# Nanobody replacements at the MoaD interface

The target is the molybdopterin synthase subunit MoaD from Arachidicoccus.

Target sequence: MNAEAEVLFFGNLTEVTGESSIRLWDVEDTDSVEQIVLNRYPELRKQMYLIALDRQLIHTNRLLKNNHTIAFMPPFSGG

Starting nanobody, numbered sequentially along the chain: EVQLVESGGGLVQAGGSLRLSCVASGITLEDRITAWYRQPPGNERDWVATIFDDWTFYADSVKGRFTVSRDNAKNTLYLQMNSLEPEDTATYYCWDYQDDIWGQGTLVTVSS

Backbone model:
Amino acid sequence: MNAEAEVLFFGNLTEVTGESSIRLWDVEDTDSVEQIVLNRYPELRKQMYLIALDRQLIHTNRLLKNNHTIAFMPPFSGG
Amino acid sequence: EVQLVESGGGLVQAGGSLRLSCVASGITLEDRITAWYRQPPGNERDWVATIFDDWTFYADSVKGRFTVSRDNAKNTLYLQMNSLEPEDTATYYCWDYQDDIWGQGTLVTVSS
């Protein structure tokens, strides 16, 4: 039972990762996606960011059931 | 050069509505991350809402009451504020993430 996620990077995060989007397969929750992303792009660990799942900000782990869009974004509360 | 100019603030009774505008010049708001912040009297600036592309995000305190939108033809960012409460009293600012540009602010006062 494997979900796919399109992962998007916005603002300065596109420069940190070098990509505007990537696709991940075989992911089960948003924490797993975050860990895969941080392992692939270690410099992102030095950045402040927010995560959105299907256009909704999340603050806790969410299960992924189907294809999803997960966005990494700069923080909205100022720097 | 680049300017963001807010307008639409004023005095309103609790339960009322206002629509704020932020007109941009020197940049095109389409495809930018833009946001509304507010600074209550004597307090720090707080995030209110963000729009980029057709994605919108809201602070918990305003969800269901405020709507952020953008009119690309007018190069204008909007904040529709409904069901206003005295706690919404603040100077409201628009902000462009990419160039880190702030407007001058527009004061909203909500009376009880």
């Amino acid at each position: 039972m494997n979900a796919e996620a399109e992962v998007l990077f916005f603002g300065n995060l596109t420069e940190v990762t070098g990509e505007s989007s990537i696709r991940l397969w075989d992911v089960e929750d948003t924490d797993s996606v975050e860990q895969i992303v941080l392992n692939r792009y270690p410099e992102l660990r030095k950045q402040m960011y927010l995560i959105a799942l299907d256009r909704q900000l999340i603050h806790t782990n969410r299960l992924l059931k189907n294809n999803h869009t997960i966005a990494f974004m700069p923080p909205f509360s100022g720097g | 050069e680049v300017q963001l100019v807010e307008s639409g603030g004023g005095l309103v009774q609790a339960g009322g509505s206002l629509r704020l505008s932020c007109v941009a010049s020197g940049i095109t708001l389409e495809d930018r991350i833009t946001a509304w912040y507010r600074q209550p009297p004597g307090n720090e600036r707080d995030w209110v809402a963000t729009i980029f592309d057709d994605w919108t995000f809201y602070a918990d305190s305003v969800k269901g009451r405020f709507t952020v939108s953008r009119d690309n033809a007018k190069n204008t960012l909007y904040l529709q504020m409904n069901s206003l409460e005295p706690e919404d009293t603040a100077t409201y600012y628009c902000w462009d993430y990419q160039d880190d540009i702030w407007g001058q602010g527009t004061l909203v006062t909500v009376s009880s």

All structures here are modeled, and every effect on binding is a prediction rather than a measurement.

## CDR2 and the flanking loops

The first candidate combines F to L at position 52, W to Y at position 55 and Y to F at position 97. In CDR2, F52 touches target F10 and M73, and W55 meets target R55, T69 and A71. In CDR3, Y97 contacts target G11, N12 and P74 and hydrogen bonds to N12. The candidate underperforms the starting design in silico. No reliable complex emerges, and the three effects cannot be separated.

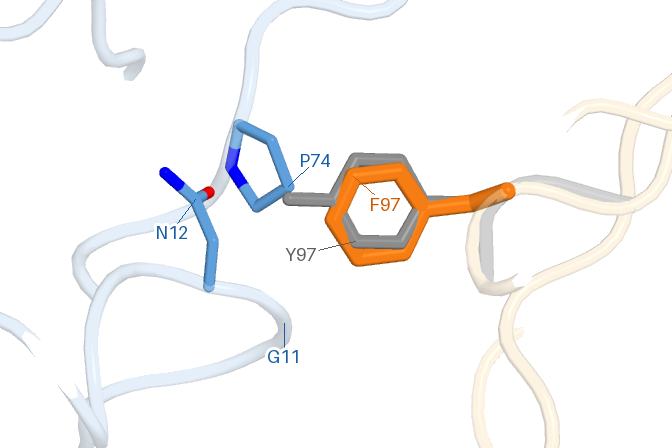
Y to F at position 97, overlaid on the earlier pose, with the old side chain gray, the new one orange and target G11, N12 and P74 blue. Each close-up shows one of several predicted models, with close polar atoms joined by dashes; the description keeps to bonds found in a majority of the models.

T to Q at position 50 lengthens a CDR2 residue that rests against target F76. The replacement is predicted to weaken binding. The binder's placement becomes uncertain, perhaps because a long polar side chain suits this aromatic neighbor poorly.

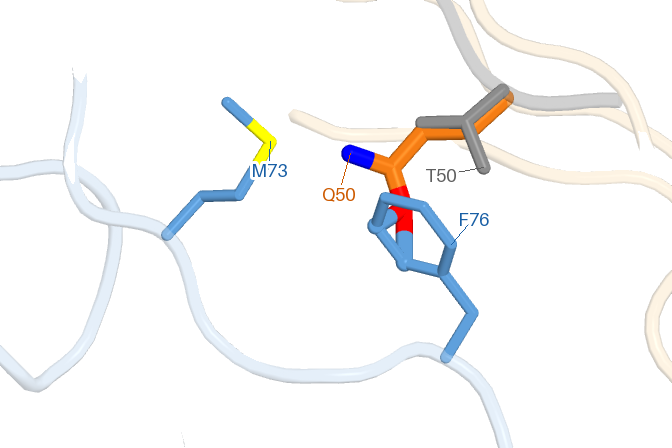
T to Q at position 50, with target M73 and F76.

The next candidate joins T to I at position 50, W to H at position 55 and F to V at position 57. Alongside the T50 and W55 contacts already described, binder F57 spans target A52, R55, L57, M73 and F76. The combination is predicted to be deleterious. It gives no dependable pose; shrinking two aromatic residues may remove packing, but no replacement is isolated.

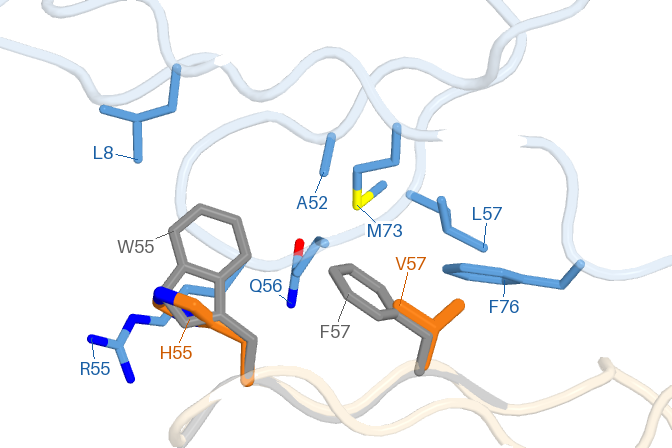
F to V at position 57 and W to H at position 55, overlaid on the earlier pose, with target A52, R55, M73 and F76.

W to Q at position 55 removes only the indole lying against target R55, T69 and A71. This candidate underperforms in silico. Its contacts are unresolved, but a flexible amide probably cannot cover the surface that a broad, flat ring does.

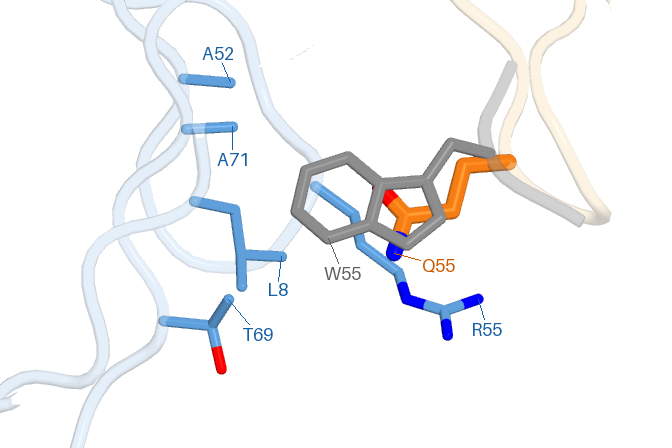
W to Q at position 55, overlaid on the earlier pose, with target R55, T69 and A71.

T to D at position 56 puts a negative charge on a CDR2 residue that grazes target R55. The replacement is predicted to be neutral and is not kept. The aspartate makes no persistent contact, suggesting that a nearby arginine does not guarantee a salt bridge.

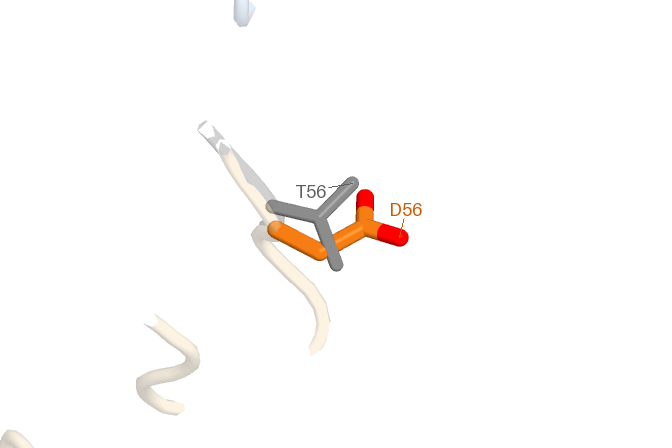
T to D at position 56, with no target residue close enough to draw.

I to F at position 33 enlarges the CDR1 contact with target P74, while F to Y at position 57 adds a hydroxyl to the ring beside target M73 and F76. Together they are predicted to weaken binding. The complex is poorly defined, and crowding at either site is possible.

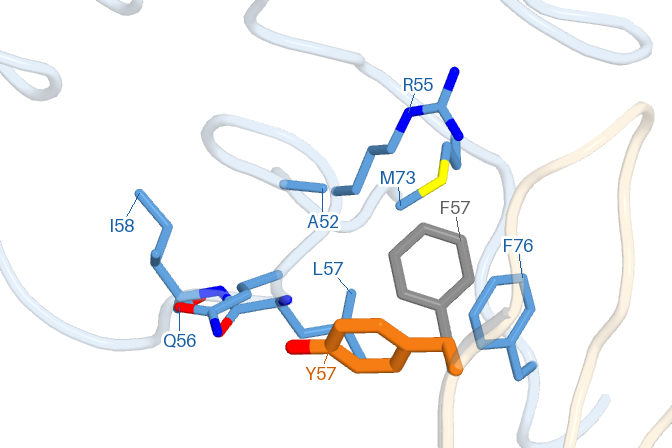
F to Y at position 57, overlaid on the earlier pose, with target A52, L57, M73 and F76.

F to W at position 57 enlarges the ring among target A52, R55, L57, M73 and F76. The predicted effect is deleterious, so the starting design remains the running best. No trustworthy arrangement results, possibly because an indole is too bulky for this largely nonpolar patch.

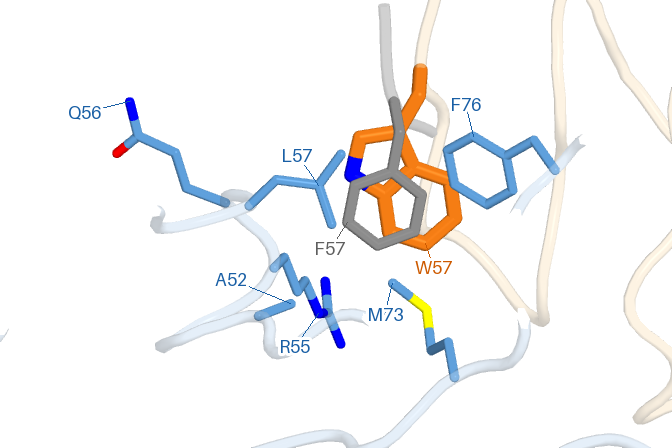
F to W at position 57, with target A52, R55, L57, M73 and F76.

F to V at position 52 comes with T to D at position 56 and Q to E at position 98. Binder F52 touches target F10 and M73, T56 grazes target R55, and Q98 in CDR3 has no stable partner. The candidate outperforms in silico and becomes the running best, carrying all three forward.

V52 retains target F10, which binder D53 now also touches, while D56 only brushes target R55 and E98 stays unengaged. A smaller residue at 52 may let the loop settle closer, although that replacement is not tested alone.

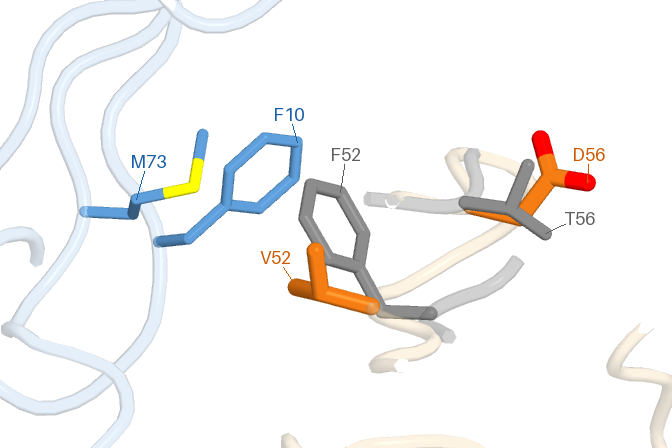
F to V at position 52 and T to D at position 56, with target F10 and M73.

## Around target F10, R55 and F76

V to F at position 52 and D to T at position 56 restore the original residues near target F10 and R55. They accompany W to Y at position 55, where the indole now covers target L8, F10, A52, R55, T69 and A71. The candidate underperforms the running best by a wide margin in silico. Without a credible pose, contacts cannot apportion the loss.

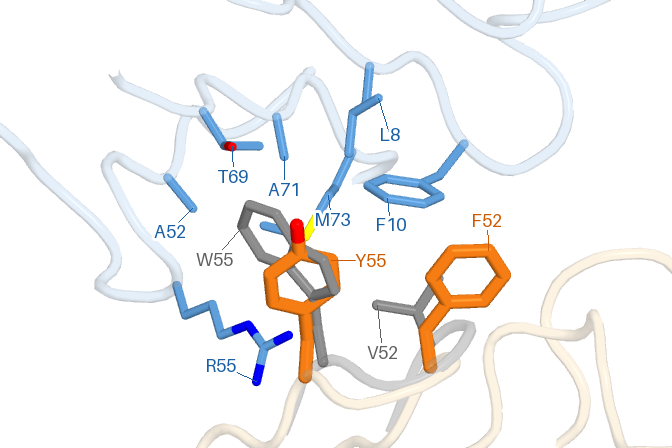
W to Y at position 55 and V to F at position 52, with target L8, F10, R55 and M73.

W to Y at position 55 is next made alone, at the same broad contact. It is predicted to weaken binding greatly. The pose is again uncertain, and this replacement could suffice to explain the preceding result. Aromatic character alone seems inadequate here; the size and shape of the indole probably matter.

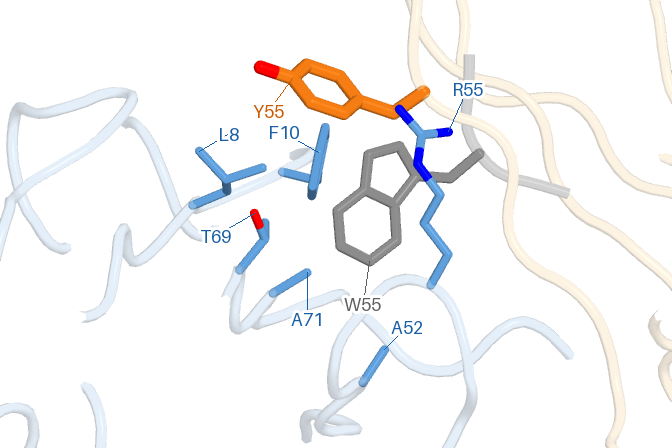
W to Y at position 55, with target L8, F10, A52, R55, T69 and A71.

T to Y at position 50 places a ring where threonine meets target F76. The replacement is predicted to be deleterious. Y50 reaches target M73 and F76, and binder I33 and Y97 gain contacts. However, framework Y37 loses its hydrogen bond to the target F76 backbone, binder F57 leaves F76, and binder D53 leaves target F10. The added bulk appears to disrupt its neighbors' interactions.

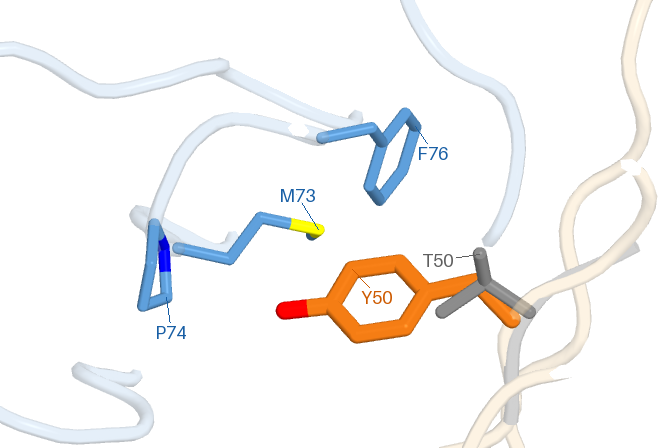
T to Y at position 50, with target M73, P74 and F76.

Another candidate combines I to V at position 33, W to Y at position 55 and Y to F at position 97. I33 touches target P74 and F76, W55 covers its broad patch, and Y97 meets target P74 and hydrogen bonds to target N12. The predicted effect is strongly deleterious. No reliable complex forms in the model, and the tyrosine at 55, damaging by itself, obscures the other two effects.

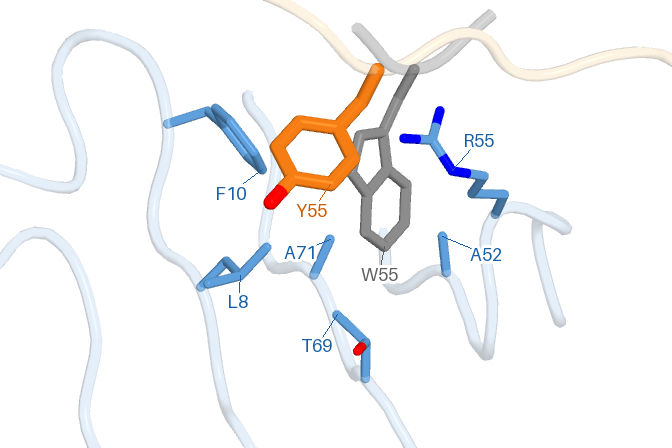
W to Y at position 55, with target L8, F10, R55 and A71.

T to K at position 50 brings a long cationic side chain to the contact with target F76. In silico, the candidate underperforms severely. Its geometry is uncertain, but burying a charge is a plausible cost. With glutamine and tyrosine also unfavorable, space here seems limited.

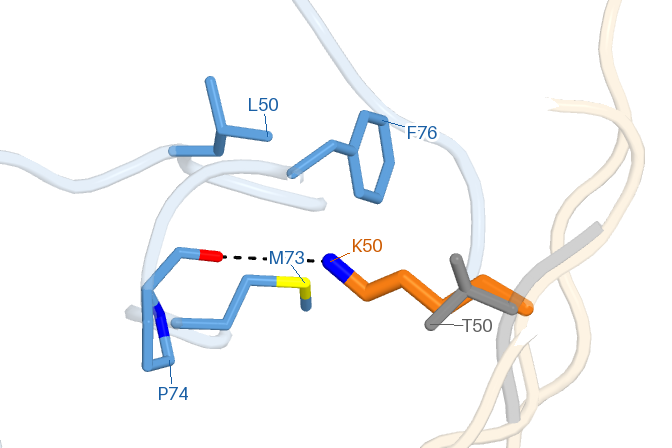
T to K at position 50, with target L50, M73, P74 and F76.

D to L at position 53 makes a CDR2 residue touching target F10 nonpolar. Predicted binding is essentially unchanged, and aspartate stays. Leucine touches the same ring without finding new partners, so the extra hydrophobic surface apparently adds little.

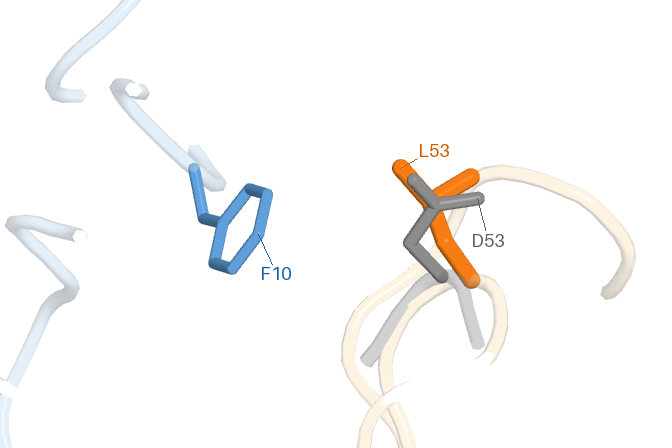
D to L at position 53, with target F10.

## CDR3 and the CDR2 segment facing target R55

Y to V at position 97 removes the CDR3 ring that lies against target P74 and hydrogen bonds to target N12. The replacement is predicted to strengthen binding and joins the running best. V97 contacts target F76, while binder I33, W47 and E98 gain target F10, S77 and G11, respectively; binder W95 loses target G78. A compact side chain may allow a closer overall fit that outweighs the lost hydrogen bond.

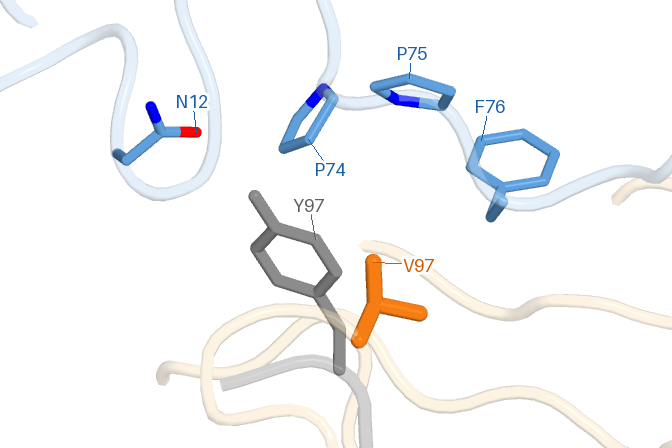
Y to V at position 97, with target N12, P74, P75 and F76.

F to L at position 57 exchanges the ring contacting target A52, R55, Q56, L57, M73 and F76 for a branched chain. The candidate underperforms in silico. Leucine misses target A52 and L57, and although binder W47 picks up the latter, binder E98 loses target G11. Since tryptophan also fares poorly, phenylalanine seems to match the size of this site.

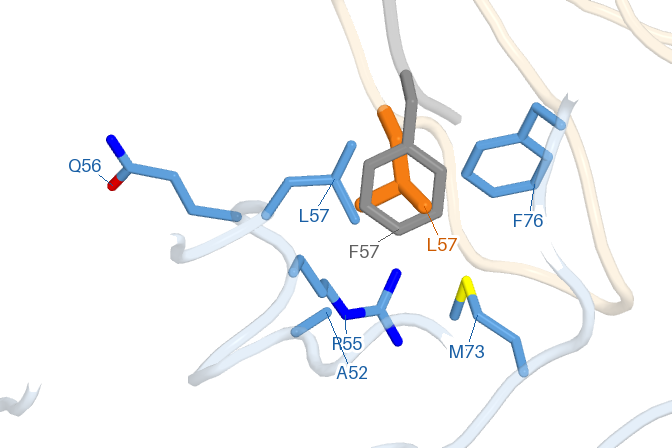
F to L at position 57, with target A52, R55, Q56, L57, M73 and F76.

D to N at position 54 neutralizes a residue that holds target R55 through a salt bridge and a backbone hydrogen bond. It is paired with F to N at position 57, in the patch just described. Binding is predicted to weaken sharply. The model gives no dependable placement; loss of the charge pair, the nonpolar packing or both could be responsible.

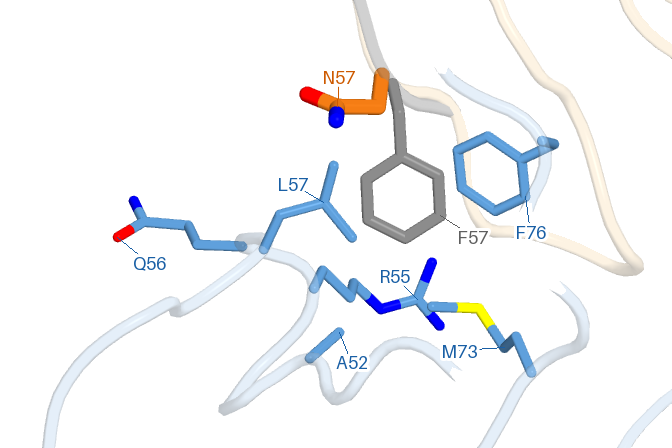
F to N at position 57, overlaid on the earlier pose, with target A52, R55, M73 and F76.

D to L at position 56 alters a CDR2 residue that currently has no lasting target contact. The replacement is predicted to be beneficial and is carried forward. Leucine only skims target R55, and binder D53 loses target F10, so the contacts do not explain the gain.

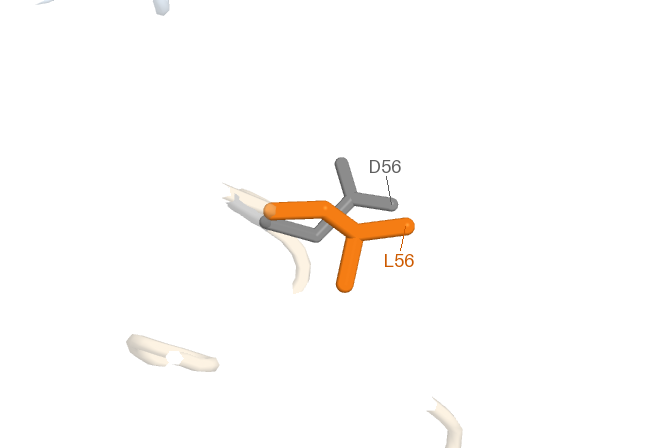
D to L at position 56, with no target residue near enough to show.

W to G at position 95 and D to T at position 100 both alter CDR3, where W95 rests on target F76 and D100 has no regular partner. The pair outperforms the running best in silico, and both are kept.

G95 makes no stable contact, and T100 lightly touches target G79. Binder Y37 gains target G78, and binder E98 now meets target N12 and hydrogen bonds to its backbone. Binder W47 and V52 lose target S77 and F76, respectively. Removing bulk and charge may let CDR3 rearrange, but neither replacement can be credited alone.

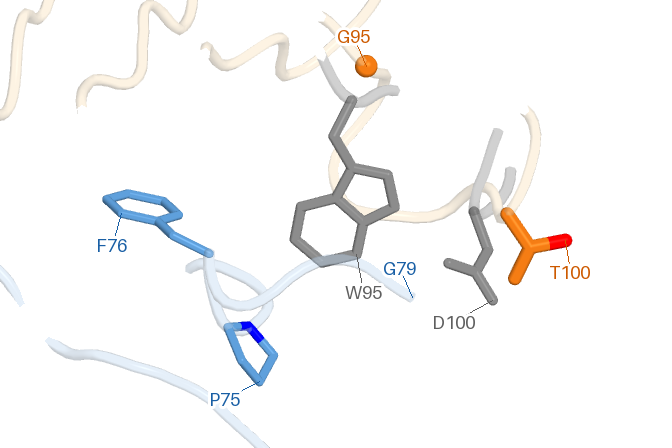
W to G at position 95 and D to T at position 100, with target P75, F76 and G79.

## The whole interface

The best design overall carries V52, L56, G95, V97, E98 and T100. It far outperforms the starting design in silico, and its interface is modeled with confidence.

Final sequence: EVQLVESGGGLVQAGGSLRLSCVASGITLEDRITAWYRQPPGNERDWVATIVDDWLFYADSVKGRFTVSRDNAKNTLYLQMNSLEPEDTATYYCGDVEDTIWGQGTLVTVSS

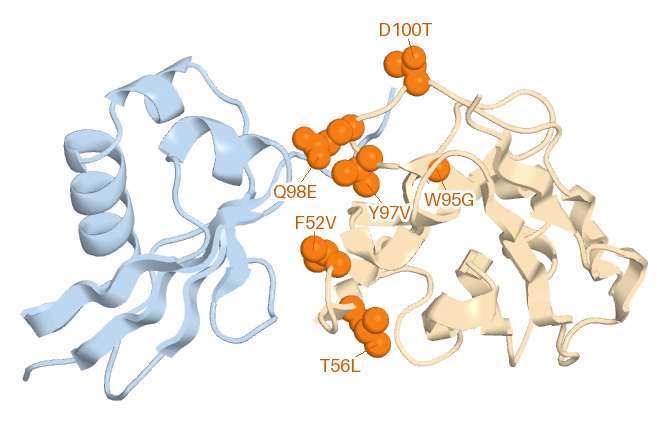
The final complex, with the target pale blue, the binder pale orange and side chains that differ from the start as orange spheres.

The predictions favor two specific aromatic residues in CDR2: tryptophan at 55 across target L8, A52, R55, T69 and A71, and phenylalanine at 57 on the patch around target L57, M73 and F76. Binder D54 supplies a salt bridge to target R55, though its contribution is not isolated. Target F76 is further surrounded by binder Y37, W47, T50 and V97, with Y37 hydrogen bonding to its backbone. Binder I33 bridges target F10 and P74, and binder E98 engages target G11, N12 and P74.

Around these anchors, the predictions favor compact side chains: threonine at 50, valine at 97 and, within combined replacements, valine at 52 and glycine at 95. Leucine is preferred to aspartate at 56 for reasons that remain unclear. They disfavor smaller residues at 55, either leucine or tryptophan at 57, and long, bulky or positively charged side chains at 50.